The target is an Rha family transcriptional regulator from Enterobacteriaceae, possibly a single domain of it.

Target sequence: MKKLIKLVNGVPVVSTEVIATEFGRRHDNVMQNIRSLISSGHLGALDFKDSSYTSKQNKEIACYELTERGFLIAMPFIGGDRG

Starting nanobody, numbered sequentially along the chain: DVQLVESGGGLVQAGGSLGLSCAASGTTSGLYAMGWYRQAPGKQREMVATSLDDGGRLYADSAKGRFTISRDNAKNTVYLQMNSLKPEDTAVYYCNYLPLIRLLELKEYWGQGTQVTVSS

Modelled complex:
């Protein structure tokens, strides 16, 4: 079931971990795509935030949280099986 | 239900130009992206250009400087002007619509595709 967002200070965001799961992509590949979009200037500072999640192996894994605009920018470059 | 209808494909010689259009019906309100992807035989579908409803425009590196995306929000139509076409641009071009709502339910819509063939 697709519950993609959480609220951070009242702002809806979606994590790269959730994006990877929903698109059937490896999280590290999604992270590479997002880092590339940041370095190229497609994602601005207001479009994402650094974050982390705890894996099933109880490890802290770095991720990004994308705003609605950040998600719209990232989606065309991520692609995947969900189309 | 959302429907996307592409038009404007065809056969063109290298160096030539084509314009594609995609008219959308049944779309929802809210933030959304519309754009163009392409797929050559045996290759993965790749983004070509995307228009955001806030006026932002995104291009793949292969398209920069040659292709221009535009939209007419009154007609729910997105356009792709393709100039300086090369044989490697040969592909089926698909219109894509990605609505964004606050409690996101990931759902994107695709057209049936229009063939673009660039001869050398």
């Amino acid at each position: 079931m697709k519950k993609l967002i959480k609220l951070v200070n009242g702002v809806p965001v979606v994590s790269t971990e959730v994006i990877a799961t929903e698109f059937g992509r490896r999280h590290d590949n999604v992270m590479q795509n997002i880092r590339s979009l940041i370095s190229s200037g497609h994602l601005g500072a207001l479009d994402f935030k650094d974050s982390s999640y705890t894996s099933k192996q109880n490890k802290e894994i770095a991720c990004y949280e994308l705003t609605e605009r950040g998600f719209l920018i990232a989606m065309p470059f991520i692609g995947g099986d969900r189309g | 239900d959302v429907q996307l209808v592409e038009s404007g494909g065809g056969l063109v010689q290298a160096g030539g130009s084509l314009g594609l259009s995609c008219a959308a019906s049944g779309t929802t309100s809210g933030l959304y992206a519309m754009g163009w992807y392409r797929q050559a035989p045996g290759k993965q579908r790749e983004m070509v250009a995307t228009s955001l409803d806030d006026g932002g425009r995104l291009y793949a590196d292969s398209a920069k400087g040659r292709f221009t995306i535009s939209r007419d929000n009154a007609k729910n139509t997105v356009y792709l002007q393709m100039n300086s076409l090369k044989p490697e641009d040969t592909a089926v071009y698909y219109c894509n619509y990605l609505p964004l709502i606050r409690l996101l339910e990931l759902k994107e819509y695709w057209g049936q595709g229009t063939q673009v063939t660039v001869s050398s």

Each effect described here is judged from a predicted structure of the complex, so structures and outcomes alike are computed rather than measured.

What do L31F in CDR1, L52I in CDR2 and E108G in CDR3 do to the starting nanobody?

Prediction: The mutant is a poorer predicted binder. Neither design can be placed reliably on the target, so contacts offer no explanation. The start remains the incumbent, the best design so far.

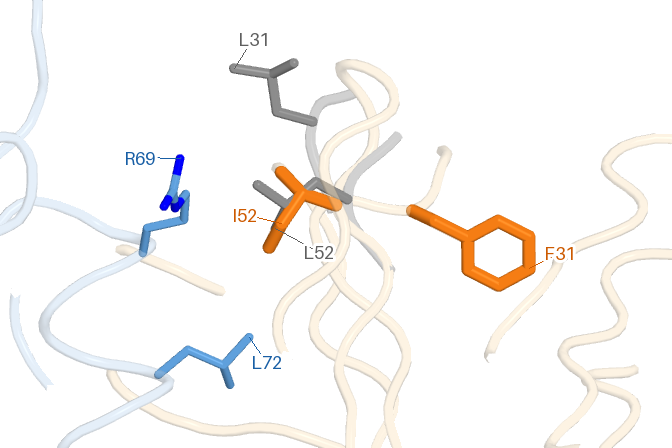
L52I and L31F, superposed near target Arg69 and Leu72, with old side chains gray, new ones orange and target residues blue. Dashes in these pictures mark polar contacts in a single prediction; only those that persist from model to model count as bonds in the text.

How does L58N, in CDR2, compare?

Prediction: It makes a poorer predicted binder. A polar amide replaces a hydrophobic side chain, but with both poses uncertain, no particular contact can be blamed.

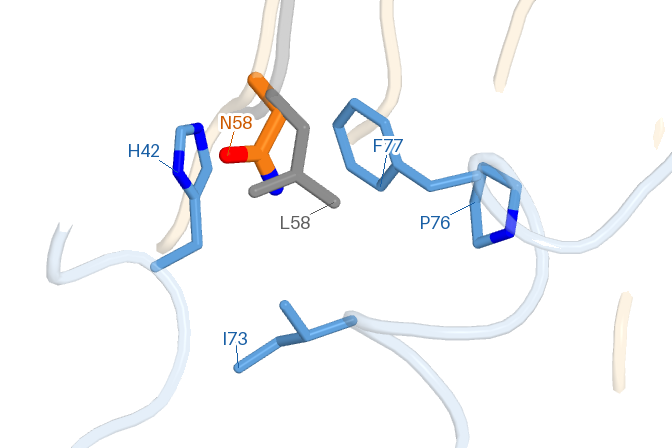
L58N beside target His42, Ile73, Pro76 and Phe77.

What about reversing a CDR2 charge with D54K?

Prediction: This too is a poorer predicted binder. The acid may suit this position better, though neither model shows a dependable partner for it.

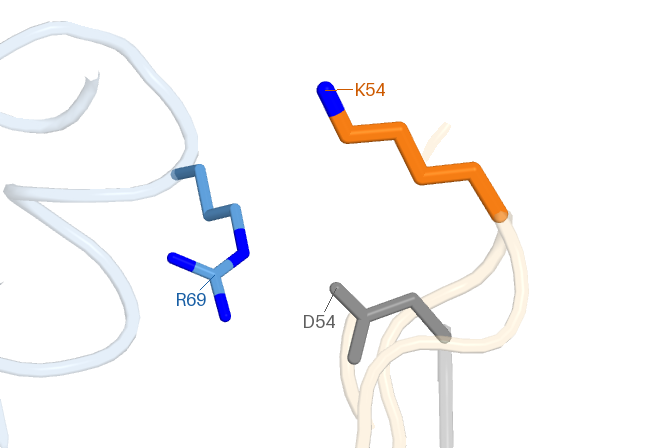
D54K beside target Arg69.

What happens with L52Y in CDR2 plus L104F and L106G in CDR3?

Prediction: Together they give a poorer predicted binder. Two leucines become aromatic and a third loses its side chain, yet no reliable pose emerges to separate their effects.

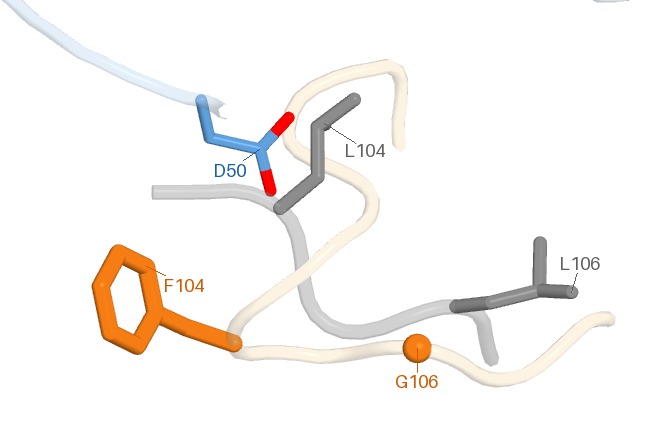
L104F and L106G, superposed near target Asp50.

What does L100R do in CDR3?

Prediction: The mutant is about as good a predicted binder as the start, which stays the incumbent. Adding the positive charge leaves the placement unresolved.

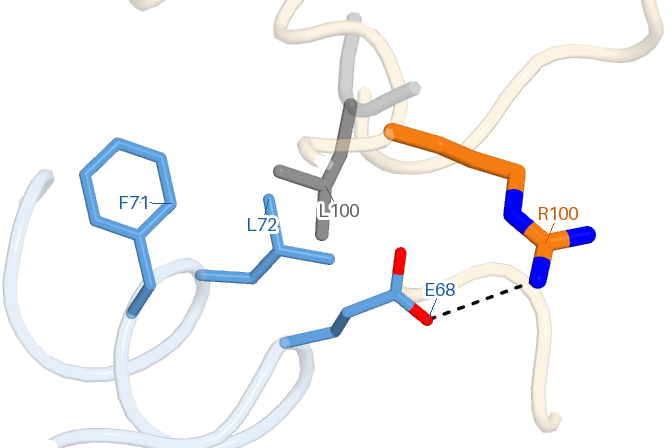
L100R beside target Glu68, Phe71 and Leu72.

How does Y32L in CDR1 fare with L100M and L103V in CDR3?

Prediction: A poorer predicted binder results. These swaps reshape hydrophobic side chains without settling the pose, so the cause is unclear.

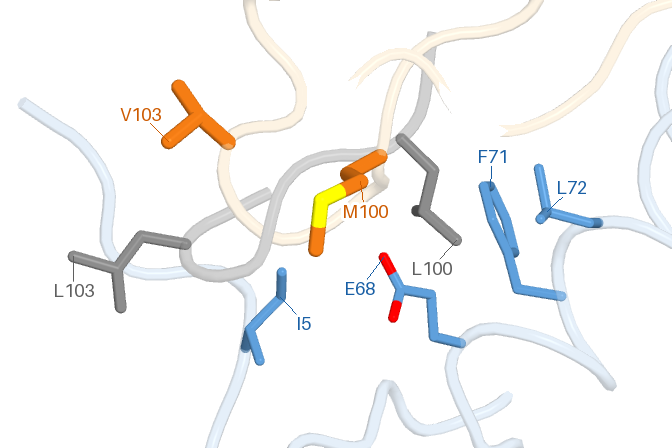
L103V and L100M beside target Ile5, Glu68, Phe71 and Leu72.

What about A33Y, L58V and L98F, one in each CDR?

Prediction: The trio is a poorer predicted binder. With two added rings and a shorter side chain at 58, there is still no trustworthy interface to interpret.

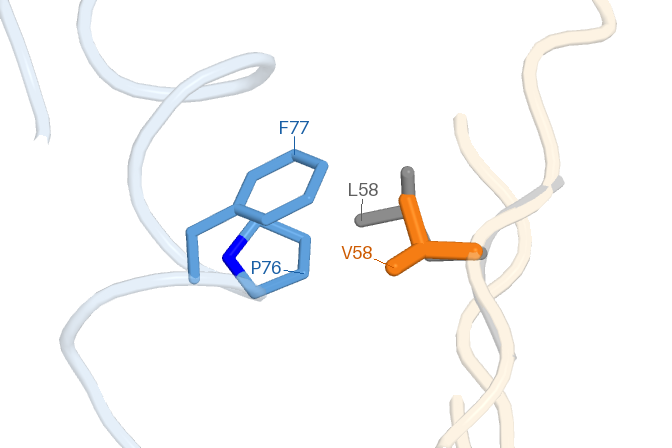
L58V, superposed near target Pro76 and Phe77.

What does L104F do alone?

Prediction: It yields a far better predicted binder and becomes the incumbent. The nanobody now has a well-defined pose. Its Phe104 lies against target Ile5, Pro12, Val13, Val14, Thr67, Glu68 and Phe71, with a backbone hydrogen bond to Glu68. The flat ring probably fills this largely hydrophobic pocket better than leucine, anchoring CDR3. The earlier mutant containing L104F was presumably held back by L52Y, L106G or both.

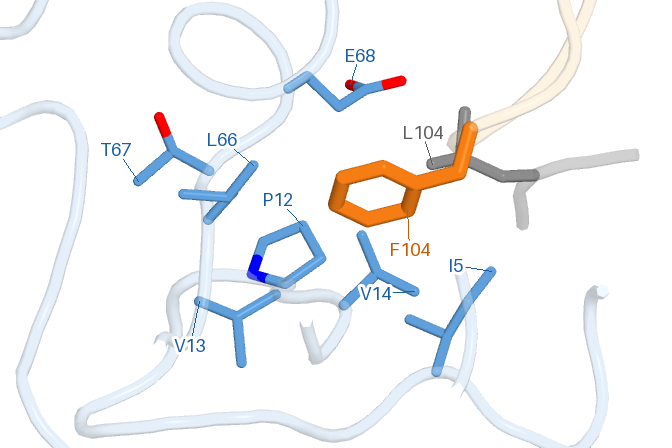
L104F among target Ile5, Pro12, Val13, Val14, Leu66, Thr67 and Glu68.

What follows from L31I, L58F and F104L?

Prediction: This is a far poorer predicted binder, with no dependable pose. In the incumbent, Leu31 touches target Glu68, and Leu58 rests on target His42, Ile73 and Phe77. Undoing the Phe104 anchor is the likeliest cause, although the other mutations may contribute.

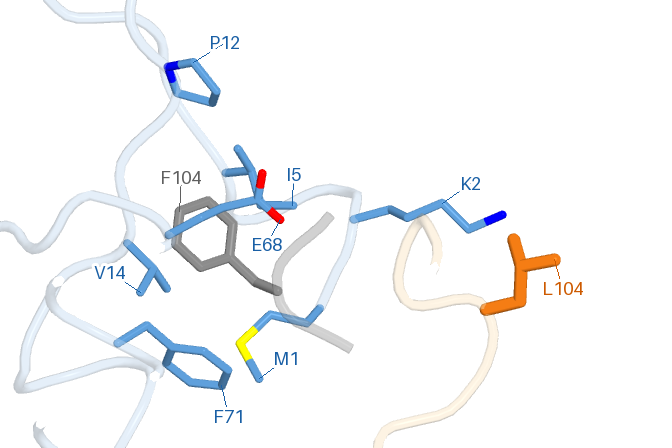
F104L, superposed near target Ile5, Pro12, Val14, Glu68 and Phe71.

How do three CDR3 isoleucines, L100I, L103I and F104I, compare?

Prediction: They make a far poorer predicted binder, and the pose becomes uncertain. The incumbent's Leu100 meets target Glu68 and Phe71, while its Leu103 meets Pro12 and Glu68. All three positions stay hydrophobic, suggesting that shape matters as well.

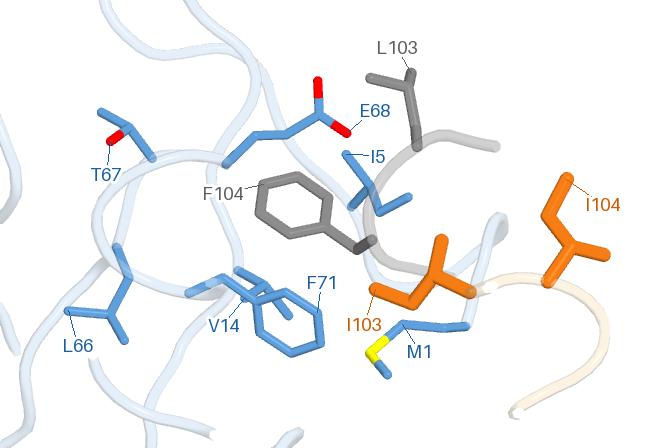
F104I and L103I, superposed near target Ile5, Val14, Glu68 and Phe71.

What about L31I, D53E and L106N?

Prediction: The result is a poorer predicted binder with a shifted pose. Ile31 extends its reach from target Glu68 to Arg69 and Leu72, but Glu53 loses the aspartate's faint touch on Leu72. Asn106 gives up leucine's packing against target Phe71 and Met75, and the nanobody's Leu103 and Phe104 both leave Pro12. A polar residue at 106 may loosen CDR3's hydrophobic hold.

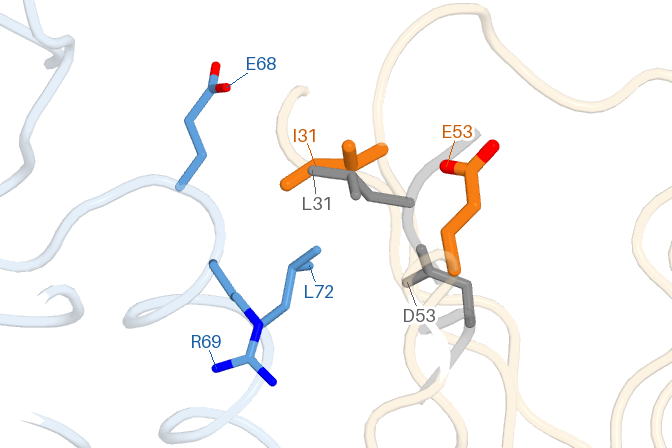
L31I and D53E beside target Glu68, Arg69 and Leu72.

What do L52I, L103V and F104L do together?

Prediction: The mutant is a far poorer predicted binder. Ile52 keeps target Leu72 but loses Ile73. Val103 and Leu104 leave their former contacts and only graze the target's N-terminal stretch. New contacts elsewhere, including nanobody Asp54 with target Arg69, apparently cannot make up for the vacated pocket.

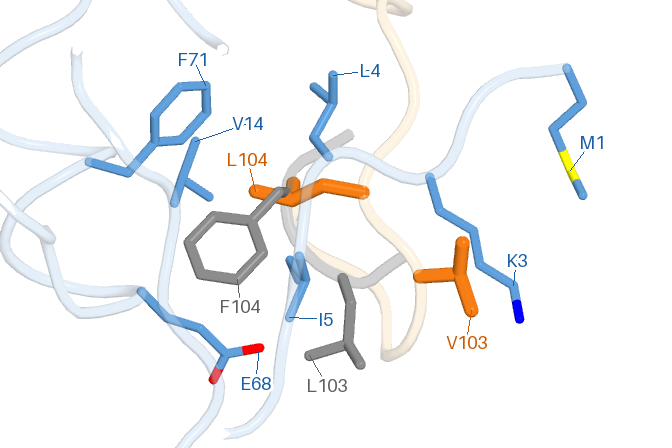
F104L and L103V near target Lys3, Leu4, Ile5, Val14 and Phe71.

How do T28I and A33L in CDR1 fare with R57T in CDR2?

Prediction: A better predicted binder emerges and takes over as the incumbent. Alanine at 33 touches only target Leu72, whereas leucine also reaches Pro76. Position 28 still has no lasting contact, Thr57 newly brushes target His42, and nanobody Leu52 trades Leu72 for Arg69. Fuller coverage of the hydrophobic helix surface by Leu33 is a plausible cause, but no mutant isolates it.

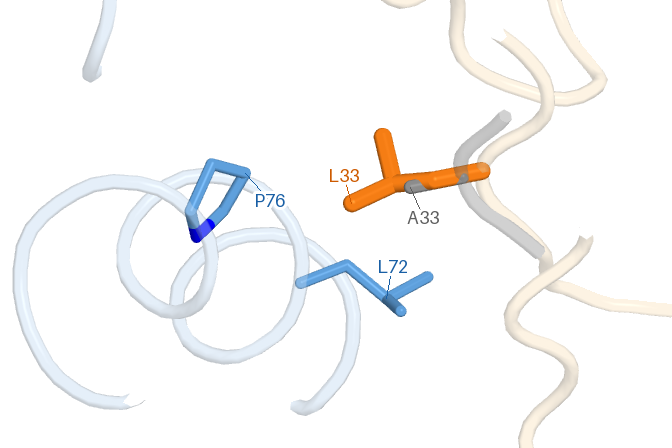
A33L beside target Leu72 and Pro76.

What does L100Y do in CDR3?

Prediction: This single mutation makes a far poorer predicted binder. Leu100 sits against target Glu68 and Phe71, while tyrosine leaves the pose unresolved. Its rigid ring may not fit beside the anchor. Arginine made little difference here earlier, but that design had no settled pose to lose.

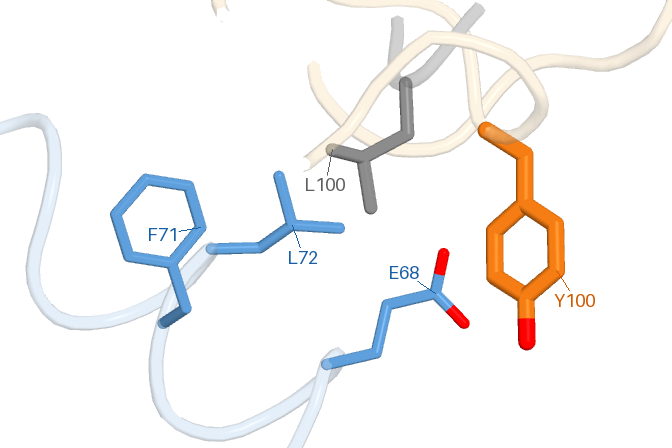
L100Y beside target Glu68, Phe71 and Leu72.

What about L98M, F104N and E108I, all in CDR3?

Prediction: The combination is a far poorer predicted binder, lacking a reliable pose. In the incumbent, Leu98 just reaches target Leu72, and Glu108 contacts target Asp81 and hydrogen-bonds to the Gly83 backbone. Small, polar Asn104 seems ill suited to the pocket, though it may not be the only cause.

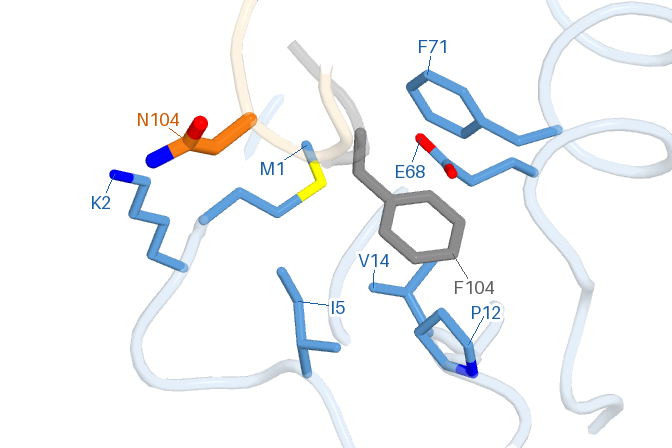
F104N, superposed near target Ile5, Pro12, Val14, Glu68 and Phe71.

What happens with Y32S in CDR1 plus G56S and L58I in CDR2?

Prediction: These give a better predicted binder, the new incumbent. Ser56 hydrogen-bonds to target Arg69, where glycine had no steady contact. Ile58 retains target His42, Ile73 and Phe77, and Ser32, like the tyrosine, only skims Leu72. Nanobody Leu31 gains Arg69 and Leu98 packs against Leu72 and Met75, while Met47 loses Pro76. The hydrogen bond and added packing may both help, but the three mutations cannot be credited separately.

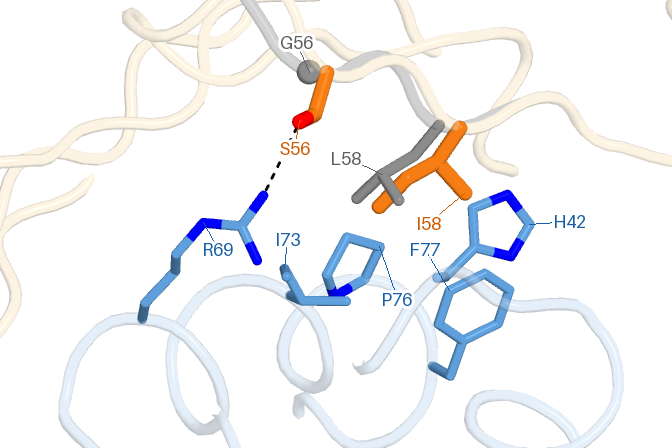
L58I and G56S beside target His42, Arg69, Ile73, Pro76 and Phe77.

How does F104W compare?

Prediction: Tryptophan makes a far poorer predicted binder. It touches the same target residues as phenylalanine and still hydrogen-bonds to Glu68, so its own contacts do not explain the drop. Nanobody Leu103 loses target Ile5 and Pro12, and Ile58 loses Ile73, despite gains by Leu31 and Leu52. The larger ring may push its neighbors out of place.

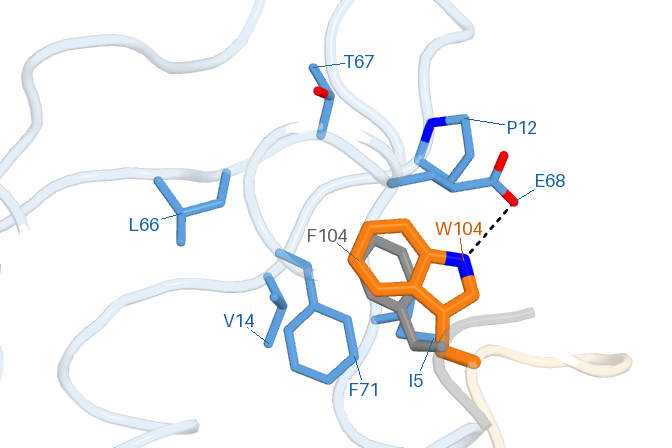
F104W among target Ile5, Pro12, Val14, Glu68 and Phe71.

The best design overall carries T28I, Y32S, A33L, G56S, R57T, L58I and L104F. It is a far better predicted binder than the start, with a confidently modelled interface.

Final sequence: DVQLVESGGGLVQAGGSLGLSCAASGTISGLSLMGWYRQAPGKQREMVATSLDDGSTIYADSAKGRFTISRDNAKNTVYLQMNSLKPEDTAVYYCNYLPLIRLFELKEYWGQGTQVTVSS

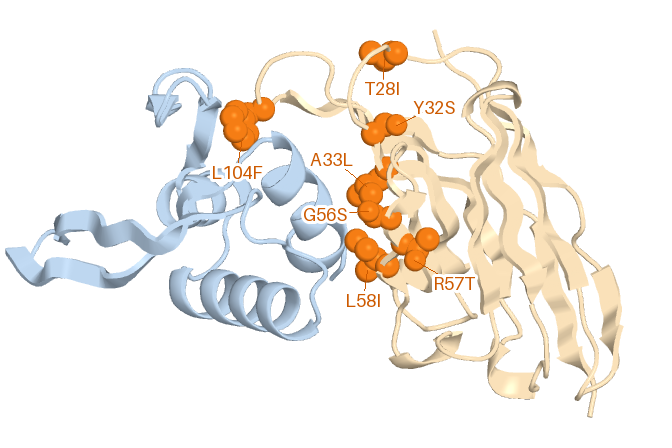
The final complex, with the target pale blue, the nanobody pale orange and side chains that differ from the start as orange spheres.

The predictions favor, above all, phenylalanine at nanobody position 104, in the pocket around target Ile5, Pro12, Val14 and Phe71. Leucines at 100, 103 and 106 surround this anchor. A second group of nonpolar side chains, nanobody Leu33, Met47, Leu52, Ile58 and Leu98, covers the target's helical surface at Leu72, Ile73, Met75, Pro76 and Phe77. Target Arg69 takes polar partners from CDR2: a salt bridge from Asp54 and a hydrogen bond from Ser56.

The predictions argue against leucine or tryptophan at 104 and tyrosine at 100. Lysine at 54 and asparagine at 58 are also disfavored, though both were tried only before the pose was defined. Isoleucine or asparagine at 104 and asparagine at 106 look unpromising, but appear only alongside other mutations. In these models, the target rewards hydrophobic side chains of closely matched size and shape, with an acid and a hydroxyl beside Arg69.